# Mutating a minibinder against a glycolate utilization protein

The target was a glycolate utilization protein, or possibly one domain of it. The binding site combined a helical stretch, its neighbouring loops and part of a strand.

Target sequence: MNITLEQAEKMILAAKKKAVELDTKMNICVVDAGANILAFVRMDGAWLGSADISLKKAKTARFFDFPTGVIGSLSQPGGSLFGIEHSNGGLISFPGGVPVKNSTGEVIGAIGVSGSTVEHDNLVAEAGANSL

Starting minibinder, 71 residues long: SRRRATDAEWAELAVLANRLADEAERRGKVRSPAARRRLLDAMEEGLRFYIQTGATPEQVVRKFRRLVLGD

Modelled complex:
Amino acid sequence: MNITLEQAEKMILAAKKKAVELDTKMNICVVDAGANILAFVRMDGAWLGSADISLKKAKTARFFDFPTGVIGSLSQPGGSLFGIEHSNGGLISFPGGVPVKNSTGEVIGAIGVSGSTVEHDNLVAEAGANSL
Amino acid sequence: SRRRATDAEWAELAVLANRLADEAERRGKVRSPAARRRLLDAMEEGLRFYIQTGATPEQVVRKFRRLVLGD
């Protein structure tokens, strides 16, 4: 099952609304089931460096079907995934990327958000993912 | 999403997650007390995330087992 463009647009609108509520300026990226870019927005004034980060958070979440914060917890020194960030052309393993699931729990894509604290990034990503 | 894990689900997670953490230490995949703590915390976060679409504690720990041990 693959996420549709209409669904991606709905998620981006919900995420953007949340970002405004938090007084943040975000880069928001949705990838499809194959981890290919489906939709992207950069809010006016958002950090340019967070564009690539938002994409990589979305890809990381889809590659492993875990929130990126979970990957980060496992990738610290002494952990089983230490160094995973250097794989796949570069992964982002701090919060702000989440898988997107359909009603039966199948992962159909992912959303990545970057532009503020990782806690705000993650709240915005969750708002997008939960809008479906 | 607002579904919260019950006390029984948290208790089941704790048992299964500690078993996985023990095995991960035995197999050299987790190499410090801090890394063990992070693995346990990650599985708690995993339960909060995956329970929203009906995953059980066992299913959550199985996902982590595949990721950490490759089983």

At the outset, helices 2 and 3 of the binder lay against the hydrophobic target residues F66, V70, L74 and L81. On one side, a binder loop made backbone hydrogen bonds with target G78 and S80. On the other, the end of helix 2 met target P67, P99 and K101. All structures and effects described here came from a structural model, so they are plausible predictions that have not been checked by experiment.

Each variant was made from the running best, initially the starting design, and compared with it.

## 1. T53→D

Binder T53, in the loop after helix 2, rested against target K101. Replacing it with aspartate was predicted to strengthen binding, and the variant became the running best. D53 formed a salt bridge with K101 and reached target G105, while binder F49 gained a backbone hydrogen bond to K101. The charge pairing may have helped, as may the closer seating against this part of the target.

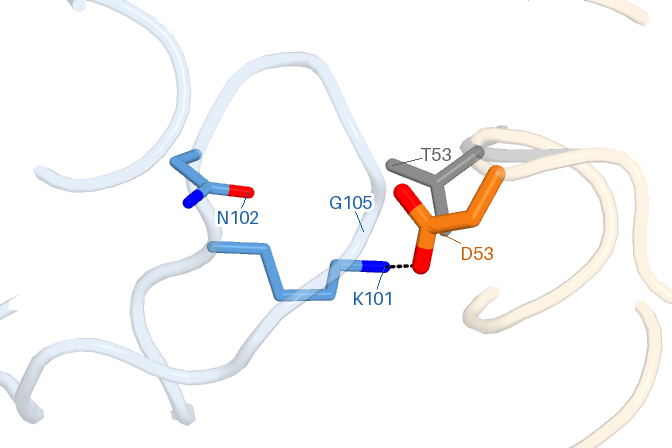
Close-up of T53→D, with the old side chain in gray, the new one in orange, and target K101, N102 and G105 in blue. Throughout, dashed lines are the polar contacts of just the one model drawn; only those that persist from model to model count as bonds in the text.

## 2. A42→F

A42, on binder helix 2, only grazed target V70, S73 and L74. With phenylalanine there, predicted binding weakened sharply. The binder could no longer be placed on the target with confidence, possibly because the ring needed more room than the gap between the helices allowed.

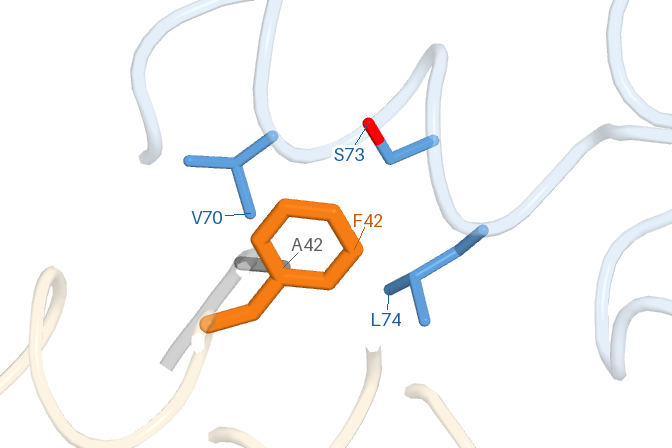
A42→F beside target V70, S73 and L74.

## 3. Y50→R

Y50, near the end of binder helix 2, lay against target F66 and hydrogen-bonded to the backbone of target D65. The mutation to arginine was predicted to weaken binding greatly. No reliable arrangement of the complex emerged. Arginine can donate hydrogen bonds, but a flexible, charged chain was probably a poor substitute for an aromatic ring beside F66.

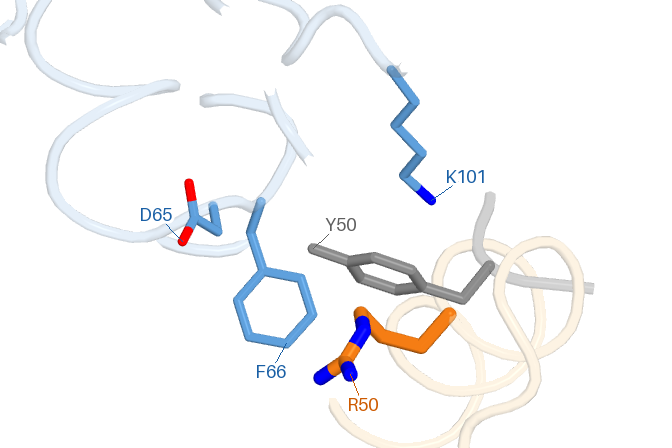
Y50→R with target D65, F66 and K101.

## 4. L39→M

Methionine replaced L39, a residue of binder helix 2 that touched target L74. Predicted binding strengthened markedly, and M39 joined D53 in the running best. M39 still met L74, but binder A42 and V68 now did so too, and V68 also reached target S80. Unbranched and more flexible than leucine, methionine may have let both helices settle around L74.

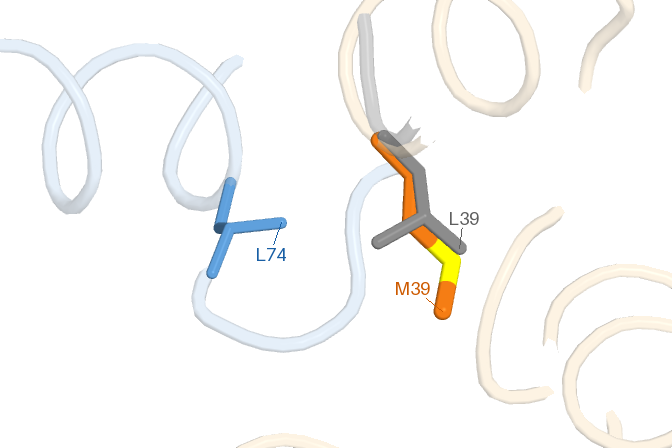
L39→M next to target L74.

## 5. D71→E

The binder's last residue, D71, sat in a loop with no lasting target contact. Lengthening it to glutamate left predicted binding about the same, so D71 stayed. E71 did not engage the target either, and the loss of the contact between binder V68 and target L74 had no apparent cost.

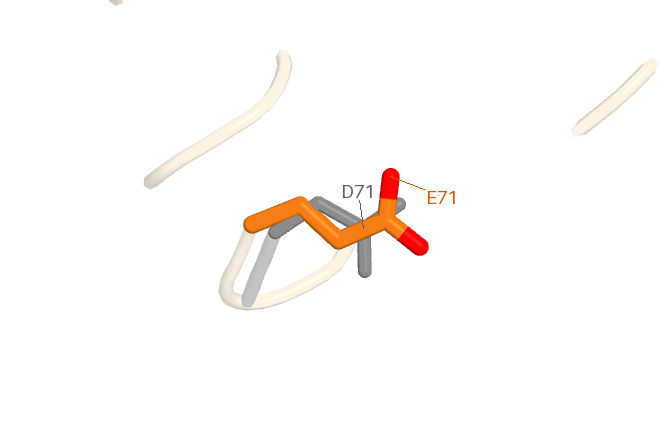
D71→E, with no target residue near enough to be drawn.

## 6. K63→L

On binder helix 3, K63 brushed target F66. Leucine in its place was predicted to weaken binding, even though L63 packed against F66. The contacts did not explain this result. One possibility is that lysine better suited a position partly exposed to water.

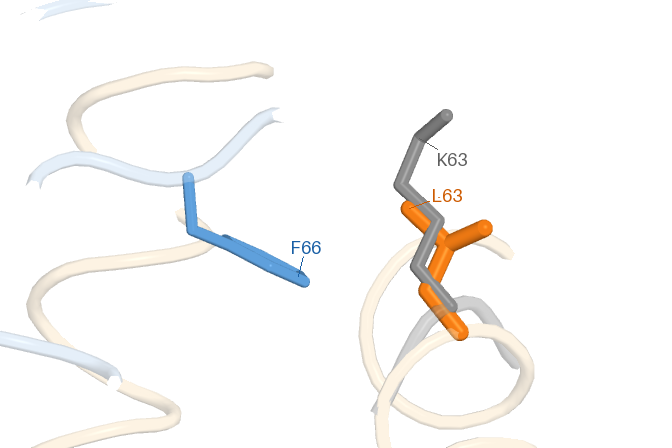
K63→L alongside target F66.

## 7. E45→R

This mutation reversed the charge of E45, which leaned on target V70 from binder helix 2. Modelled binding weakened. R45 made only glancing contact with target G69, V70 and S73, suggesting that the longer, positive side chain fitted this spot less well than glutamate.

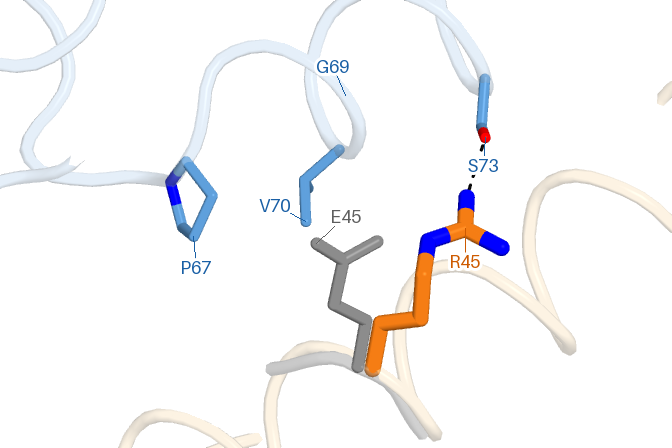
E45→R with target P67, G69, V70 and S73.

## 8. D53→P

Binder loop residue D53 touched target K101 and G105 and held a salt bridge with the lysine. Exchanging it for proline was predicted to strengthen binding, so the running best now carried M39 and P53. The salt bridge was gone, and P53 lay against target S103, T104 and G105 instead. K101 gained a contact with binder Y50 and a backbone hydrogen bond from binder Q52, while binder K63 settled onto target F66. Proline restricts the backbone and may have held the loop in a shape that matched the target.

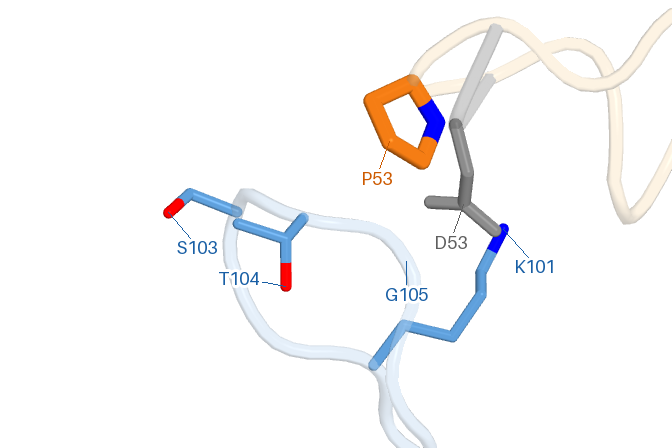
D53→P near target K101, S103, T104 and G105.

## 9. E45→Y

E45 of binder helix 2, still resting on target V70, was changed to tyrosine. The prediction was for much weaker binding. Y45 touched target P67 and V70 and hydrogen-bonded to target N122 and E126, and further contacts appeared elsewhere. However, binder F49 lost both its packing and its backbone hydrogen bond with target K101, and binder A42 moved from target L74 to V70. The bulky ring probably shifted the helix, costing more than the new interactions returned.

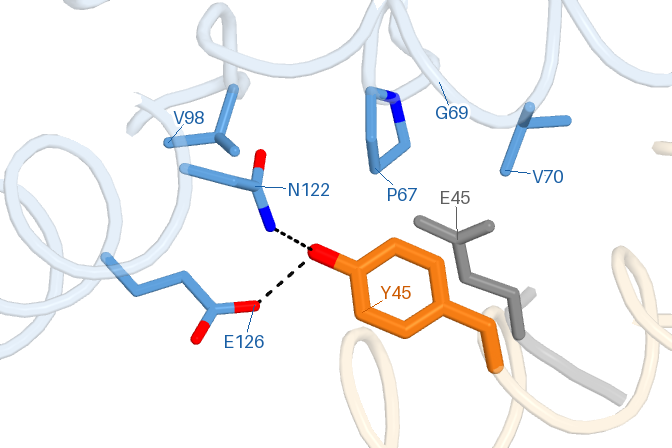
E45→Y among target P67, G69, V70, V98, N122 and E126.

## 10. R31→T

R31, in the binder loop before helix 2, shared a backbone hydrogen bond with target G78. Threonine made no appreciable difference to predicted binding and was not kept. The bond survived, presumably because it needed only main-chain atoms.

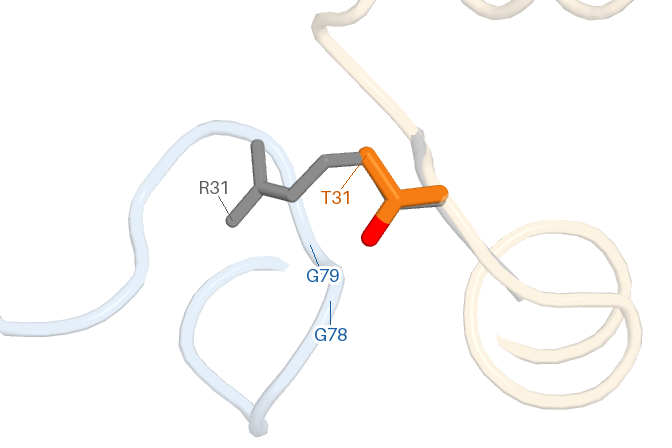
R31→T beside target G78 and G79.

## 11. K29→E

In the same binder loop, K29 was hydrogen-bonded to target S80, backbone to backbone. Glutamate here was predicted to weaken binding substantially. That bond persisted, but across the interface binder F49 lost target V98, binder P53 lost target T104, and binder Q52 lost its hydrogen bond to target K101. Reversing the charge may have altered the binder's shape or seating, although the local contacts did not show how.

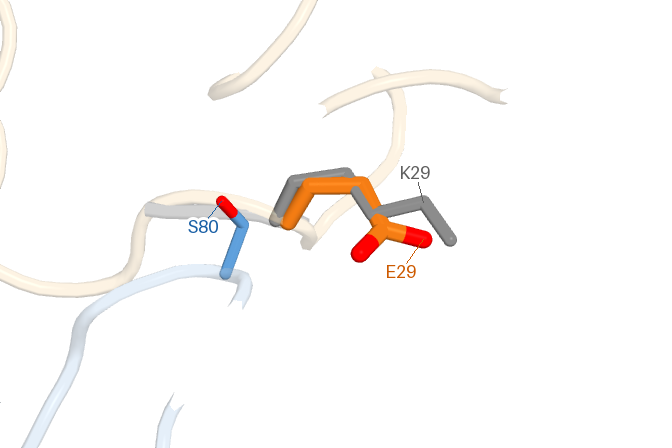
K29→E next to target S80.

## 12. L13→Q

L13 belonged to binder helix 1 and had no persistent contact with the target. Computed binding was essentially unchanged when it became glutamine, and the running best kept leucine. Q13 also stayed clear of the target, which was probably why it mattered so little.

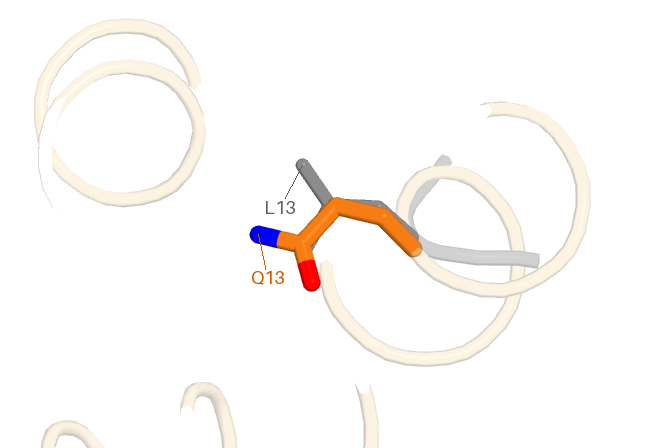
L13→Q, without any target residue close enough to show.

## 13. P53→N

Asparagine replaced binder P53, which lay along the target loop at S103, T104 and G105. Predicted binding held about level, and proline was retained. N53 touched target K101 and G105 and hydrogen-bonded to K101, perhaps offsetting the lost bond between binder Q52 and that lysine. Aspartate, proline and asparagine all reached G105, unlike the original threonine, so that reach may have mattered more than charge.

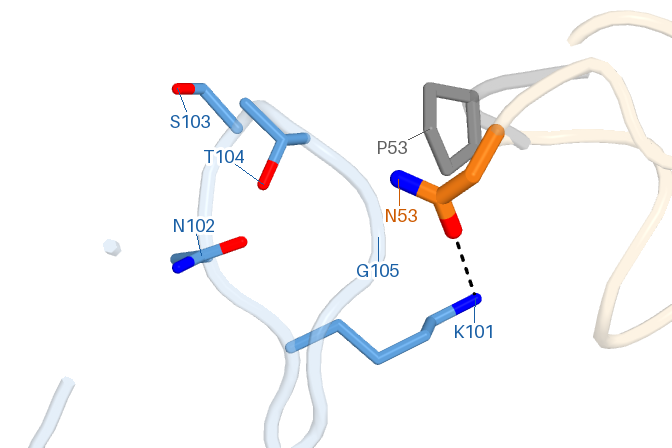
P53→N with target K101, N102, S103, T104 and G105.

## 14. V30→A

Binder loop residue V30 made only faint contact with target G78. Trimming it to alanine was predicted to weaken binding. A30 still skimmed G78, and binder K29 and R31 actually gained packing against target S80 and G78, respectively. The contacts therefore offered no explanation, though the branched valine may have helped to steady the loop.

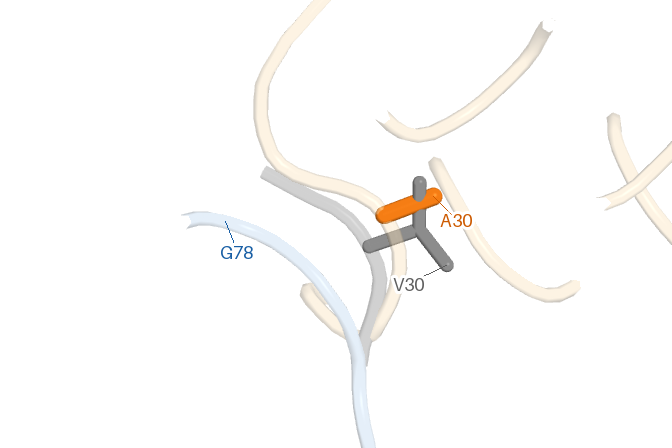
V30→A near target G78.

## 15. Y50→E

By now Y50, on binder helix 2, touched target F66 and K101 as well as bonding to the backbone of target D65. Substituting glutamate weakened modelled binding severely. E50 formed a salt bridge with K101, and binder K63 picked up a bond to the D65 backbone. Yet position 50 no longer met F66, binder F49 lost target V98, and binder Q52 lost its bond to K101. With both charges faring poorly here, the missing aromatic ring was the likely common cause.

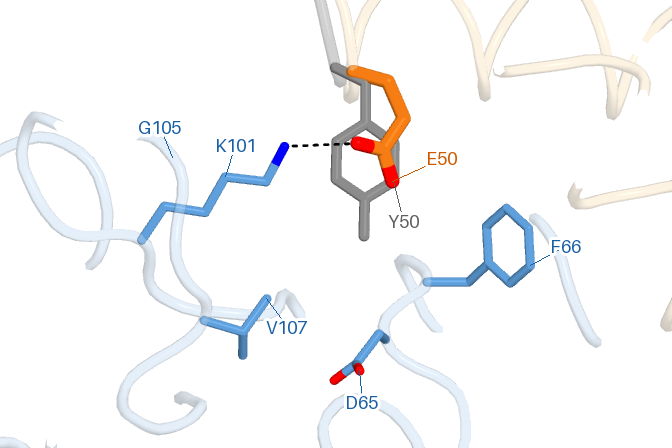
Y50→E with target D65, F66, K101, G105 and V107.

## 16. R31→K

Lysine preserved the positive charge of binder loop residue R31, whose backbone bonded to target G78. The mutation was predicted to leave binding much as it was, and it was not carried forward. K31 kept the bond and added packing against G78. As with threonine, the backbone seemed to be doing the work.

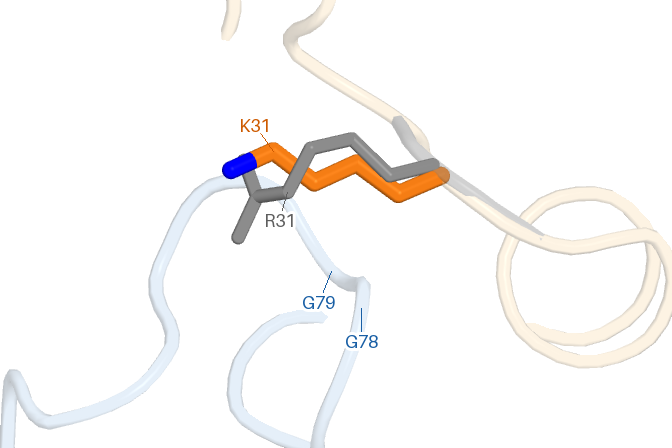
R31→K alongside target G78 and G79.

## 17. L67→W

From binder helix 3, L67 nestled against target F66, L74 and L81. Enlarging it to tryptophan led to far weaker predicted binding. W67 kept those partners and also reached the target's F64 and I71. The large ring may have crowded a patch that leucine already filled, so touching more residues did not amount to a better fit.

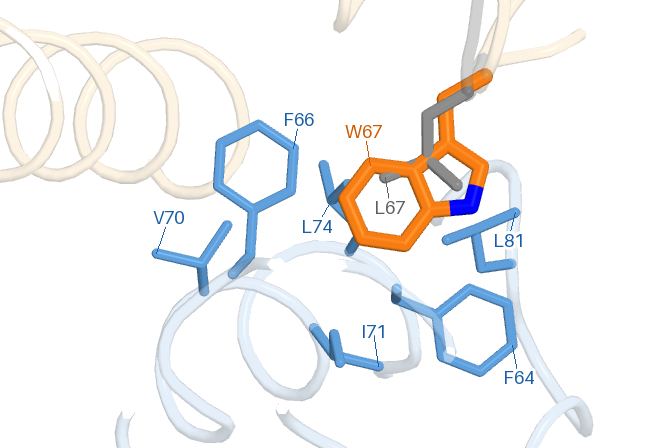
L67→W among target F64, F66, V70, I71, L74 and L81.

## 18. Q52→F

Q52, in the binder loop after helix 2, made a backbone hydrogen bond to target K101. Phenylalanine was predicted neither to strengthen nor to weaken binding noticeably, so glutamine remained. F52 made the same bond and added no packing, which suggested that the side chain played little part.

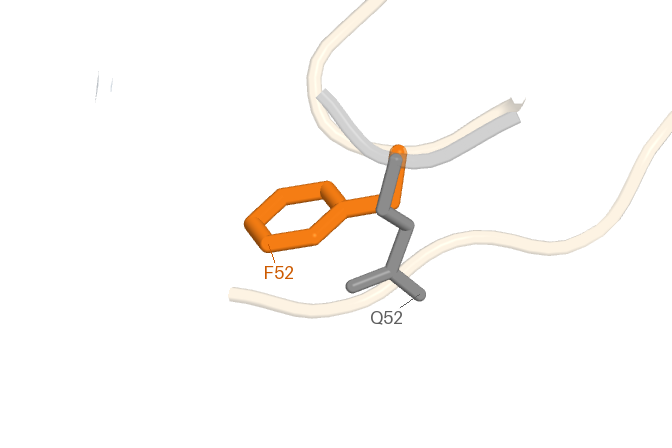
Q52→F, with no target residue within drawing range.

## 19. F49→Y

F49, on binder helix 2, lay against target P67, V98, P99 and K101 and made a backbone hydrogen bond to K101. Adding a hydroxyl to give tyrosine was predicted to weaken binding by a wide margin. Y49 bonded to the backbone of P99 but lost V98 and K101, and binder A42, Q52 and P53 also lost contacts. Accommodating the polar hydroxyl probably displaced the ring from its largely hydrophobic seat.

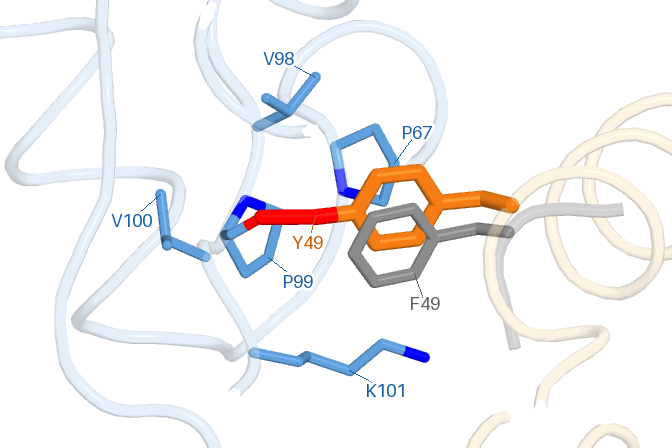
F49→Y with target P67, V98, P99, V100 and K101.

## The final design

The best design overall was variant 8, which differed from the start by L39→M and T53→P and was predicted to bind far more strongly.

Final sequence: SRRRATDAEWAELAVLANRLADEAERRGKVRSPAARRRMLDAMEEGLRFYIQPGATPEQVVRKFRRLVLGD

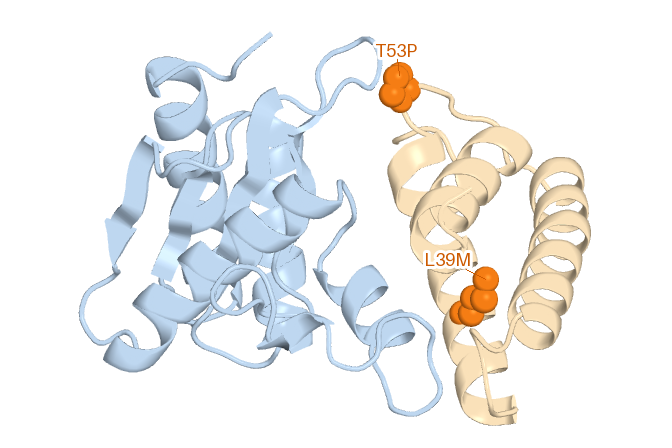
The whole final complex, with the target in pale blue, the binder in pale orange, and the side chains that differ from the start as orange spheres.

## What this target wants from a binder

The predictions favored a closely fitted hydrophobic face over target F66, V70, L74 and L81, supplied by binder M39, A42, F64, L67 and V68. Flexible methionine was preferred to leucine at 39, small alanine to phenylalanine at 42, and leucine to tryptophan at 67. Binder F64 and V68 were never varied, so their preferences remained unknown.

Beside that face, the predictions favored an aromatic pair: binder F49 against target P67, V98, P99 and K101, and binder Y50 against target F66, with a hydrogen bond to the backbone of target D65. At binder position 53, proline or asparagine did best, both reaching target G105 and neither needing a salt bridge.

Binder positions 29, 31 and 52 contributed backbone hydrogen bonds. Positions 31 and 52 tolerated the substitutions tried, but the binder's K29, V30, E45 and K63 each did better than their replacements.

The changes to avoid, by these predictions, were large rings at binder positions 42, 45 and 67, a hydroxyl at 49, either charge at 50, and charge reversal at 29 or 45. New hydrogen bonds and salt bridges were poor trades when they came with a loss of packing at F49 or Y50.